The target is the N-terminal domain of an ATP synthase F1 delta/epsilon subunit from Alphaproteobacteria: MGKTMHTLTVKVLSHDGCQFDGEVASINIPSTGGPLGILPNHTPLMTSLVKGDVVIQKIDGSNKTISINGGVLDIKKDGVMILVS

The starting binder is an antibody Fv, with residues numbered sequentially along each chain: VH: EVHLVESGGALVKPGGSLKLSCAASGFTFSSLAMSWVRQTPDKRLEWVATIFRSGKVPYYPDSVKGQFTISRDNAKNTLYLQMSSLKSEDTAMYYCSIVDDDDDEYWGQGTSVTVSS VL: DVLMTQTPLSLPVSLGDQASISCKSSQSLLDSDGDNDFEWYLQKPGQSPKLLVYKVSDRASGVPDRFSGSGSGTDFTLKISRVEAEDLGTYYCFQGVAYLFAFGGGTKLEIK

This is the structural model for those sequences.
């Protein structure tokens, strides 16, 4: 029944704990090379993040925004990890 | 061979609670979203819940939001539906189903829930 | 919410007849990929619903080619070129756009 939506498994962690953990449609992140959009099945990537907003597009069409001072993005086959400061 | 078996259906009084189970086999359960669909006595089909593969993202129509809770145990290949505050309108045959556009059709045989005084 | 309107509600036929069932949605079912998330199900008496057609026109495994689905956007049709006894039951259309799942009200295909 229905169509399986392609999703990203995303975890956003800070020193204060888990800021987000779930399946989402996409994310936009403030990378050192400029704003970067991450869709499902993105190739593996590790990069640094700058001050800006991590914008999470949820499956229901709503957005969640997490303001960050910097961090590290790690994209792997089985999920996306974002360590933020 | 894909196999889905629903259980836990019963006769309950209005205001009661019931937990349904769906035992899954023959596919990688943890890789797919799962749904509950009910068929009311007038033969209408109604979607009541979906849960994404991680078990962390449940999704409901407004008609059952706050009343039903879908969950899954990927280690046991089992899907659940917790129903509370049951009403006569919740009387139906409850089916579990796979959400996937690449597989053959899969619905269980259903489990019957009757809400009556 | 997407409303699925299915016609007719009852379709009496003789064996060997051609049958045609219509389903209309209250809004377009094209997803971001340009696909329609639209399916047809058949429920035979005493059985659970079975997938018949997915993605508007693709037949599920084991479904004979006398079944053909067509349509796009808001208007969809299922045709059966020669009705056989095994085809009797209730047909449901379904849409799953943005996981807002909805079924049509059903069409009972029955012998005159």
């Amino acid at each position: 029944m229905g169509k399986t939506m392609h999703t990203l498994t995303v975890k956003v962690l800070s020193h204060d704990g888990c800021q987000f953990d779930g399946e989402v449609a996409s994310i936009n992140i403030p990378s050192t090379g400029g704003p970067l959009g991450i869709l499902p099945n993105h190739t593996p990537l590790m990069t640094s993040l700058v001050k800006g907003d991590v914008v999470i597009q949820k499956i229901d069409g709503s957005n969640k925004t997490i303001s960050i001072n910097g961090g590290v993005l790690d994209i792997k086959k089985d999920g996306v990890m974002i360590l933020v400061s | 061979e894909v196999h889905l078996v629903e259980s836990g259906g019963a006769l309950v009084k209005p205001g009661g609670s019931l937990k349904l189970s769906c035992a899954a086999s023959g596919f990688t359960f943890s890789s797919l979203a799962m749904s509950w669909v009910r068929q009311t006595p007038d033969k209408r089909l109604e979607w009541v819940a979906t849960i994404f593969r991680s078990g962390k993202v449940p999704y409901y129509p407004d008609s059952v939001k706050g009343q039903f809770t879908i969950s899954r145990d990927n280690a046991k290949n089992t899907l659940y539906l917790q129903m509370s505050s049951l009403k006569s309108e919740d009387t139906a045959m409850y089916y579990c189903s796979i959400v996937d556009d690449d597989d053959d059709e899969y619905w269980g045989q259903g489990t019957s829930v009757t809400v009556s005084s | 919410d997407v409303l699925m309107t299915q016609t007719p509600l009852s379709l009496p036929v003789s064996l060997g007849d051609q049958a045609s069932i219509s389903c209309k949605s209250s809004q377009s079912l094209l997803d971001s990929d340009g696909d329609n998330d639209f399916e047809w199900y058949l429920q035979k008496p005493g059985q659970s619903p079975k997938l018949l057609v997915y993605k508007v026109s693709d037949r599920a495994s084991g479904v004979p080619d006398r079944f053909s689905g067509s349509g796009s956007g808001t208007d969809f049709t299922l045709k059966i070129s020669r009705v056989e006894a095994e085809d009797l039951g209730t047909y449901y259309c379904f849409q799953g756009v943005a996981y807002l799942f909805a079924f049509g009200g059903g069409t009972k295909l029955e012998i005159k």

The site spans the target's N-terminal loop, Met1 to Thr7, the strand residues Leu8, Thr9, Asp21, Gly22, Glu23 and Lys58, and the loop residues Ile59 and Asp60. All structures and binding effects here are computed predictions, with no experimental measurements behind them.

Each candidate is compared with the parent, the best design so far. The first parent is the starting antibody, which the model cannot place reliably on the target.

What does heavy-chain Ser97Gly do at the base of CDR-H3?

Predicted binding is about the same, and the parent stays. Glycine removes a small polar side chain and allows the backbone more freedom, but the antibody still has no dependable placement.

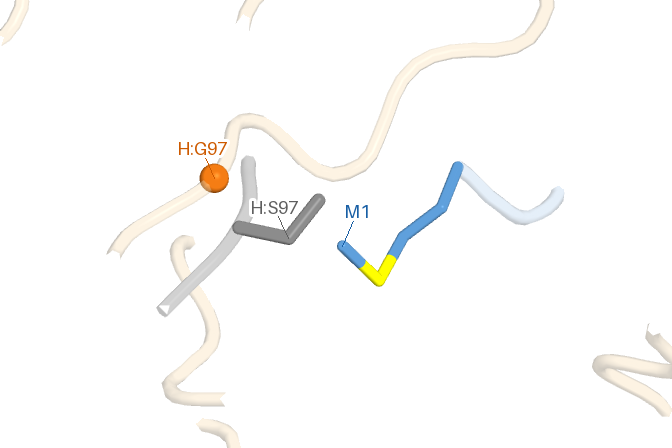
Heavy-chain Ser97Gly is shown near target Met1, with the old side chain in gray, the new one in orange and the target's residues in blue. Here and below, any dashes link polar atoms that lie close in one sampled model; a bond that most other predictions lack is treated as absent in the text.

How does light-chain Tyr99Arg fare in CDR-L3?

By the model, this candidate is no more or less likely to bind, so it is set aside. An aromatic ring gives way to a long, positively charged side chain, and the docking remains too uncertain to assign contacts to either.

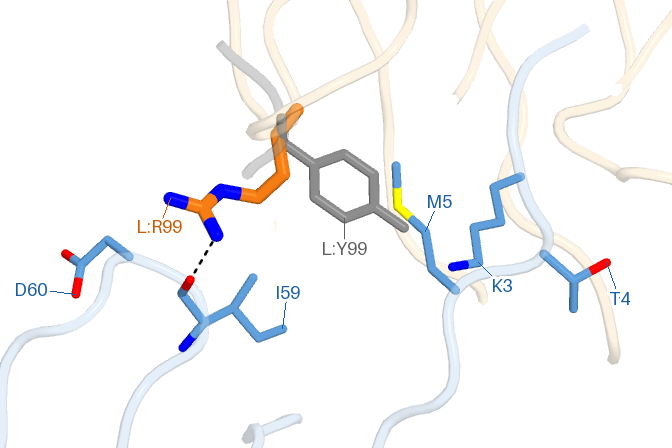
Light-chain Tyr99Arg is shown with target Lys3, Thr4, Met5, Ile59 and Asp60.

What about heavy-chain Ser54Lys in CDR-H2?

Expected binding hardly moves, and serine stays. Lysine could in principle pair with an acidic target residue, but no trustworthy binding mode emerges to show such a pairing.

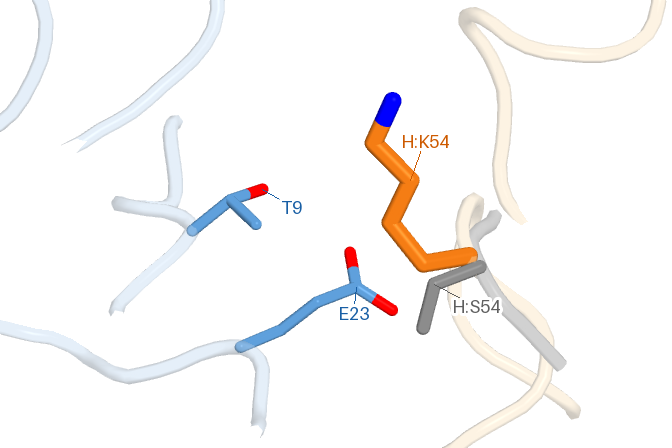
Heavy-chain Ser54Lys is shown with target Thr9 and Glu23.

What follows from light-chain Glu39Asn in CDR-L1?

The candidate is expected to be a weaker binder and is dropped. Asparagine is shorter than glutamate and uncharged. Since neither design docks convincingly, contacts cannot say which difference matters.

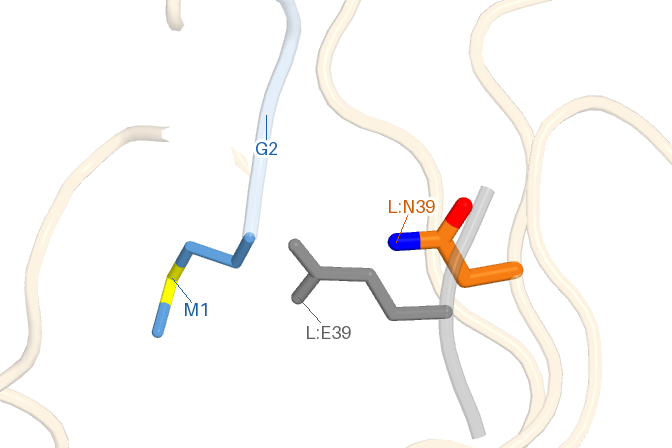
Light-chain Glu39Asn is shown with target Met1 and Gly2.

How does heavy-chain Asp101Glu, in CDR-H3, compare?

It is about as likely to bind as the parent, by the model, and is not kept. Glutamate carries the same charge one carbon farther out. It grazes target His6 and Asn41, contacts that are apparently too light to matter.

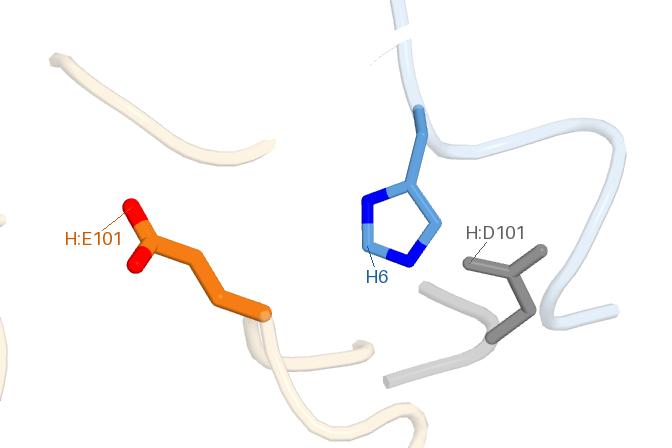
Heavy-chain Asp101Glu is shown near target His6, with the old binder laid onto the new pose.

What happens with light-chain Asp35Tyr in CDR-L1?

The prediction is essentially unchanged, so the parent remains. Trading a negative charge for an aromatic ring here leaves the antibody's position on the target unresolved.

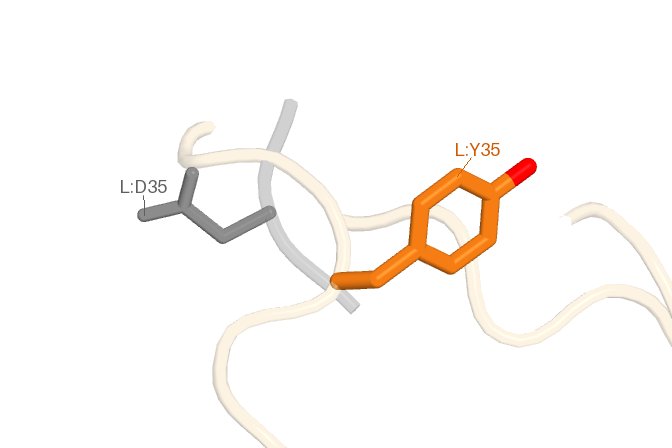
Light-chain Asp35Tyr is shown with the old binder laid onto the new pose and no target residue close enough to draw.

What does heavy-chain Val57Thr do in CDR-H2?

This candidate is expected to be a stronger binder and becomes the parent. With valine there was no reliable placement. Threonine now rests against target Glu23 and hydrogen-bonds to both its side chain and its backbone.

The two residues have nearly the same shape, but threonine has a hydroxyl in place of one methyl group. That hydroxyl probably gives the loop a specific anchor on this polar stretch of strand.

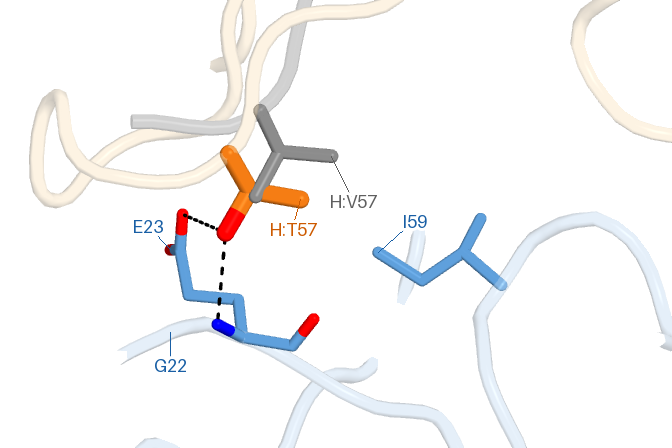
Heavy-chain Val57Thr is shown with target Gly22, Glu23 and Ile59.

With Thr57 in place, how does heavy-chain Ala33Leu fare in CDR-H1?

It is far less likely to bind, by the model, and is discarded. Alanine has no persistent contact with the target, yet with leucine the model loses confidence in the whole placement. The larger side chain may crowd neighboring loops, though no contact shows this directly.

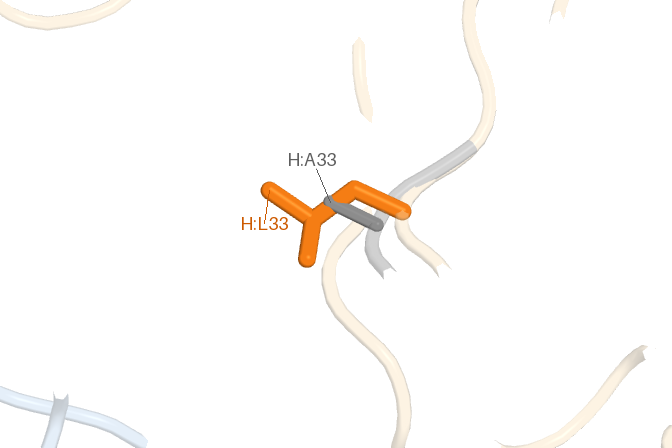
Heavy-chain Ala33Leu is shown with no target residue close enough to draw.

What comes of light-chain Tyr99Ala in CDR-L3?

The model finds it more likely to bind, and it becomes the parent. Tyrosine lay against target Met5 and Ile59 and hydrogen-bonded to the backbone of Lys3, whereas alanine only brushes Met5 and Ile59. Two heavy-chain hydrogen bonds also go, from the Arg53 backbone to target Glu23 and from Tyr59 to the backbone of target Asp60.

These losses do not explain the gain. A small residue may let the surfaces settle together more comfortably. Arginine, which is also large, brought no benefit here, although it was tried before the antibody had a clear placement.

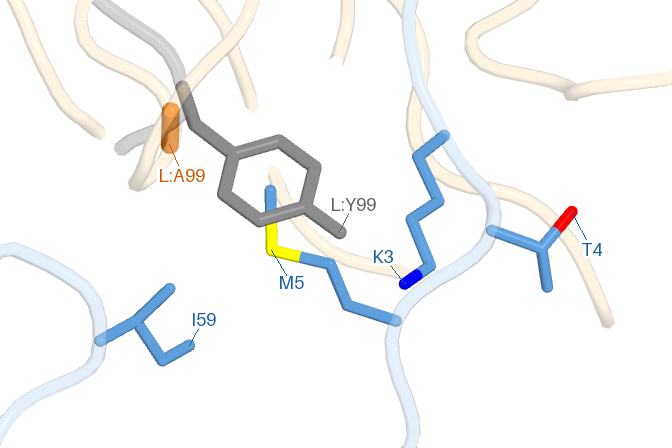
Light-chain Tyr99Ala is shown with target Lys3, Thr4, Met5 and Ile59.

On the parent with Thr57 and Ala99, what does light-chain Asp37Tyr do in CDR-L1?

A much stronger binder is expected, and the edit is carried forward. Aspartate only skimmed target Gly2 and Lys3, while tyrosine sits against Met5. An aromatic ring suits methionine's flexible, nonpolar side chain, which plausibly contributes to the gain.

The heavy chain adjusts too. Its Asp100 meets target Met5, its Arg53 leans on Glu23, and its Asp101 trades packing against Lys3 for a hydrogen bond from its own backbone. Both aspartates give up hydrogen bonds to target Thr4, so the benefit may reflect this wider rearrangement as well.

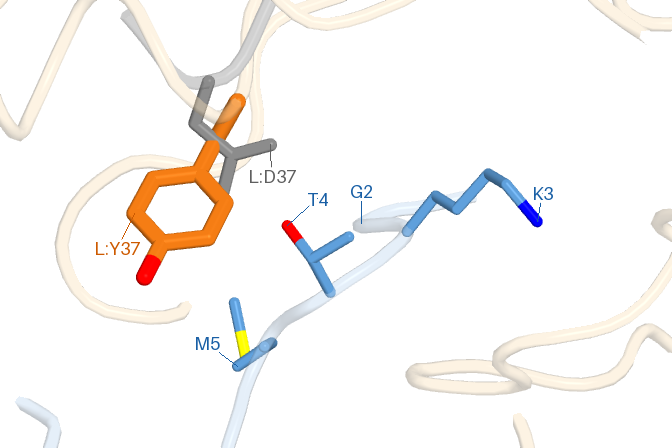
Light-chain Asp37Tyr is shown with target Gly2, Lys3, Thr4 and Met5, with the old binder laid onto the new pose.

What is the effect of light-chain Tyr54Gln, in the framework?

The candidate is predicted to be a much weaker binder, so tyrosine stays. The ring lay against target Lys3, and glutamine makes no lasting contact. A flat aromatic face probably supports lysine's long carbon chain better than a flexible amide can.

The antibody also shifts. Heavy-chain Phe52 moves from target Met5 to Thr4, and heavy-chain Arg53 loses its hydrogen bonds to Thr9 and the Thr7 backbone. New contacts, such as heavy-chain Val99 against Lys3, do not appear to compensate.

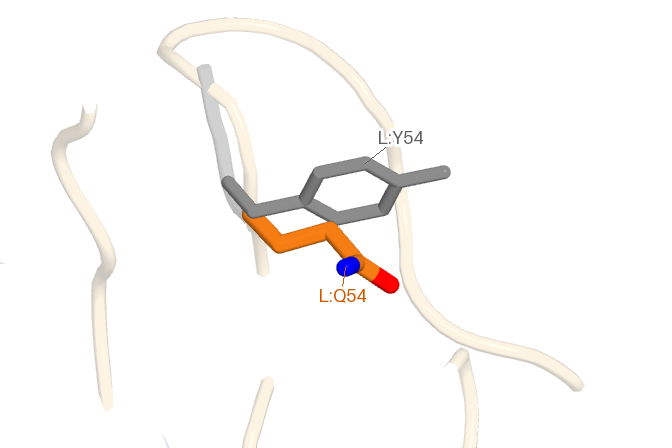
Light-chain Tyr54Gln is shown with the old binder laid onto the new pose and no target residue close enough to draw.

How does heavy-chain Ala33Leu behave on the current parent?

Again it is far less likely to bind, by the model, and is dropped. Neither residue holds a contact with the target, but the antibody moves. Heavy-chain Phe52 leaves target Met5, and heavy-chain Arg53 lets go of Thr7 and Thr9, even as light-chain Asp31 gains a salt bridge to Lys3. The same result on two parents suggests that position 33 has little room for bulk.

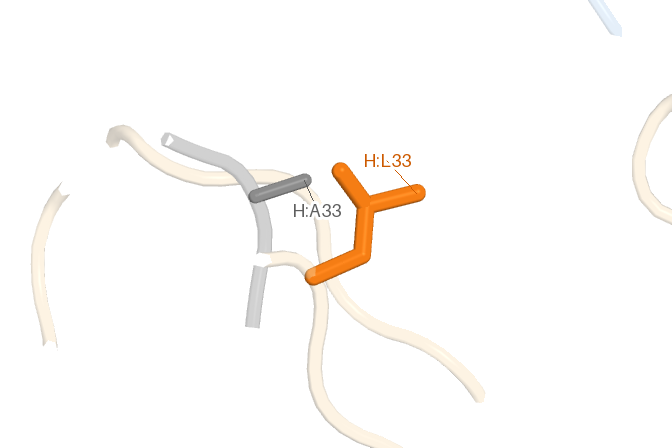
Heavy-chain Ala33Leu is shown on the current parent, with no target residue close enough to draw.

What about heavy-chain Ser54Thr in CDR-H2?

It is expected to be a weaker binder, and the parent stands. Serine hydrogen-bonds to target Glu23 through both its side chain and its backbone. Threonine keeps the side-chain bond and presses against Glu23, but loses the backbone bond. Heavy-chain Tyr59 gains a hydrogen bond to the backbone of target Ile59.

The extra methyl group may nudge the loop out of its preferred geometry. Lysine made no difference here earlier, but that parent had no settled grip on Glu23 to disturb.

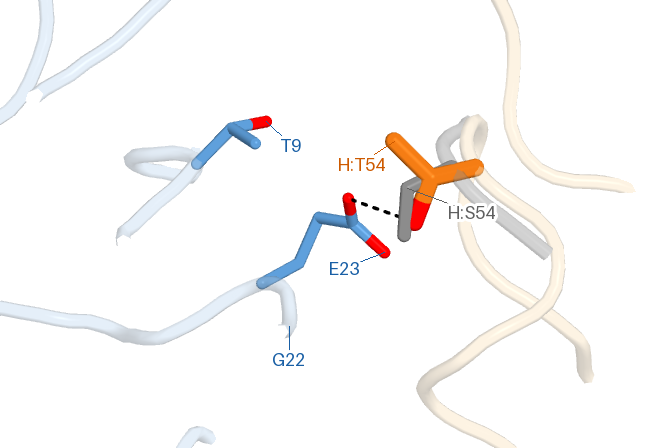
Heavy-chain Ser54Thr is shown with target Thr9, Gly22 and Glu23.

What happens with heavy-chain Asp102Tyr in CDR-H3?

The model makes this candidate much less likely to bind, and it is not kept. The backbone of Asp102 hydrogen-bonded to target Lys3, while tyrosine has no stable contact. The complex rearranges, with heavy-chain Phe52 again sliding from target Met5 to Thr4 and heavy-chain Arg53 losing Thr7 and Thr9.

Because the lost bond at position 102 came from the backbone, the side chain's role is probably indirect. Aspartate may shape the loop or help keep it acidic around the lysine.

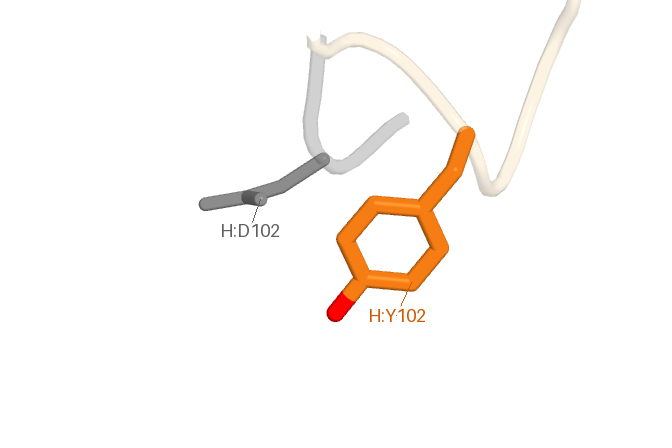
Heavy-chain Asp102Tyr is shown with the old binder laid onto the new pose and no target residue close enough to draw.

How does heavy-chain Pro58Ile, in CDR-H2, compare?

Predicted binding is level with the parent's, so proline remains. Neither residue engages the target consistently, and the loop seems not to depend on proline's rigidity here.

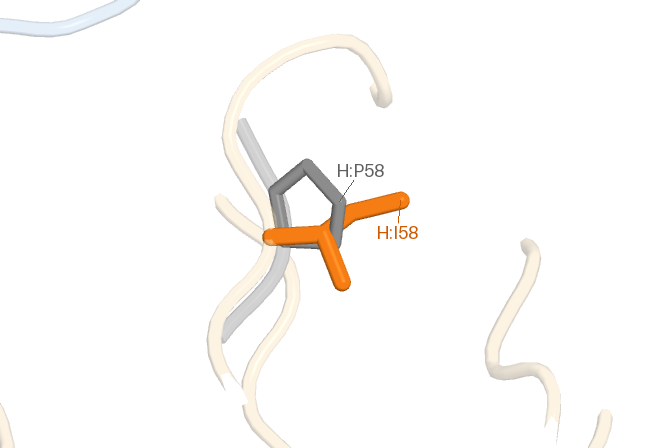
Heavy-chain Pro58Ile is shown with no target residue close enough to draw.

The best design overall carries heavy-chain Val57Thr with light-chain Tyr99Ala and Asp37Tyr. It has a confidently modelled interface and is expected to be a far stronger binder than the starting antibody: VH: EVHLVESGGALVKPGGSLKLSCAASGFTFSSLAMSWVRQTPDKRLEWVATIFRSGKTPYYPDSVKGQFTISRDNAKNTLYLQMSSLKSEDTAMYYCSIVDDDDDEYWGQGTSVTVSS VL: DVLMTQTPLSLPVSLGDQASISCKSSQSLLDSDGDNYFEWYLQKPGQSPKLLVYKVSDRASGVPDRFSGSGSGTDFTLKISRVEAEDLGTYYCFQGVAALFAFGGGTKLEIK

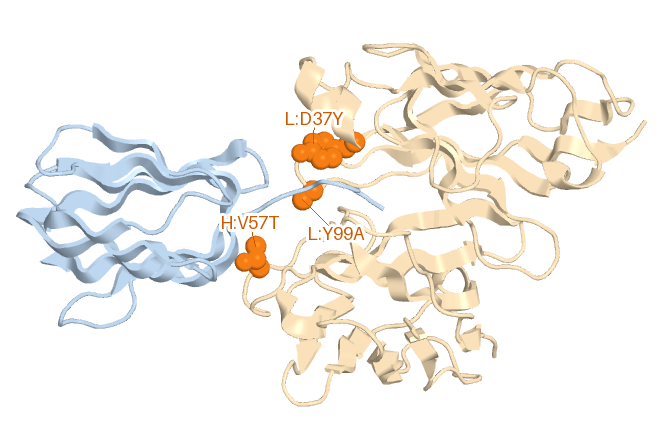
The whole final complex is shown with the target in pale blue, the binder in pale orange and the side chains that differ from the start as orange spheres.

What, then, does this target want from a binder?

At its N-terminus, the predictions favor nonpolar and aromatic surroundings for the methionines. Target Met1 nestles between the chains, among residues including heavy-chain Val37, Val99 and Trp107 and light-chain Tyr41, Phe94 and Phe101. Target Met5 meets the rings of heavy-chain Phe52 and light-chain Tyr37 and Phe101.

For target Lys3, they favor the aromatic face of light-chain Tyr54 and backbone hydrogen bonds from heavy-chain Asp101, Asp102 and Asp103. Light-chain Glu39 bonds to the backbone of target Gly2 and Lys3, which may explain why the shorter asparagine fared worse.

Along the strands, the modelled interface relies on polar partners from CDR-H2. Heavy-chain Ser54 and Thr57 offer small hydroxyl side chains to target Glu23, Arg53 bonds to target Thr7 and Thr9, and Lys56 forms a salt bridge with target Asp21. Beside target Ile59, a small alanine at light-chain 99 is preferred to tyrosine.

The predictions argue against leucine at heavy-chain 33, threonine at heavy-chain 54, tyrosine at heavy-chain 102 and giving up the ring at light-chain 54. The shifted, poorer complexes all pull heavy-chain Phe52 off target Met5 and heavy-chain Arg53 off Thr7 and Thr9, so the model favors designs that preserve those contacts.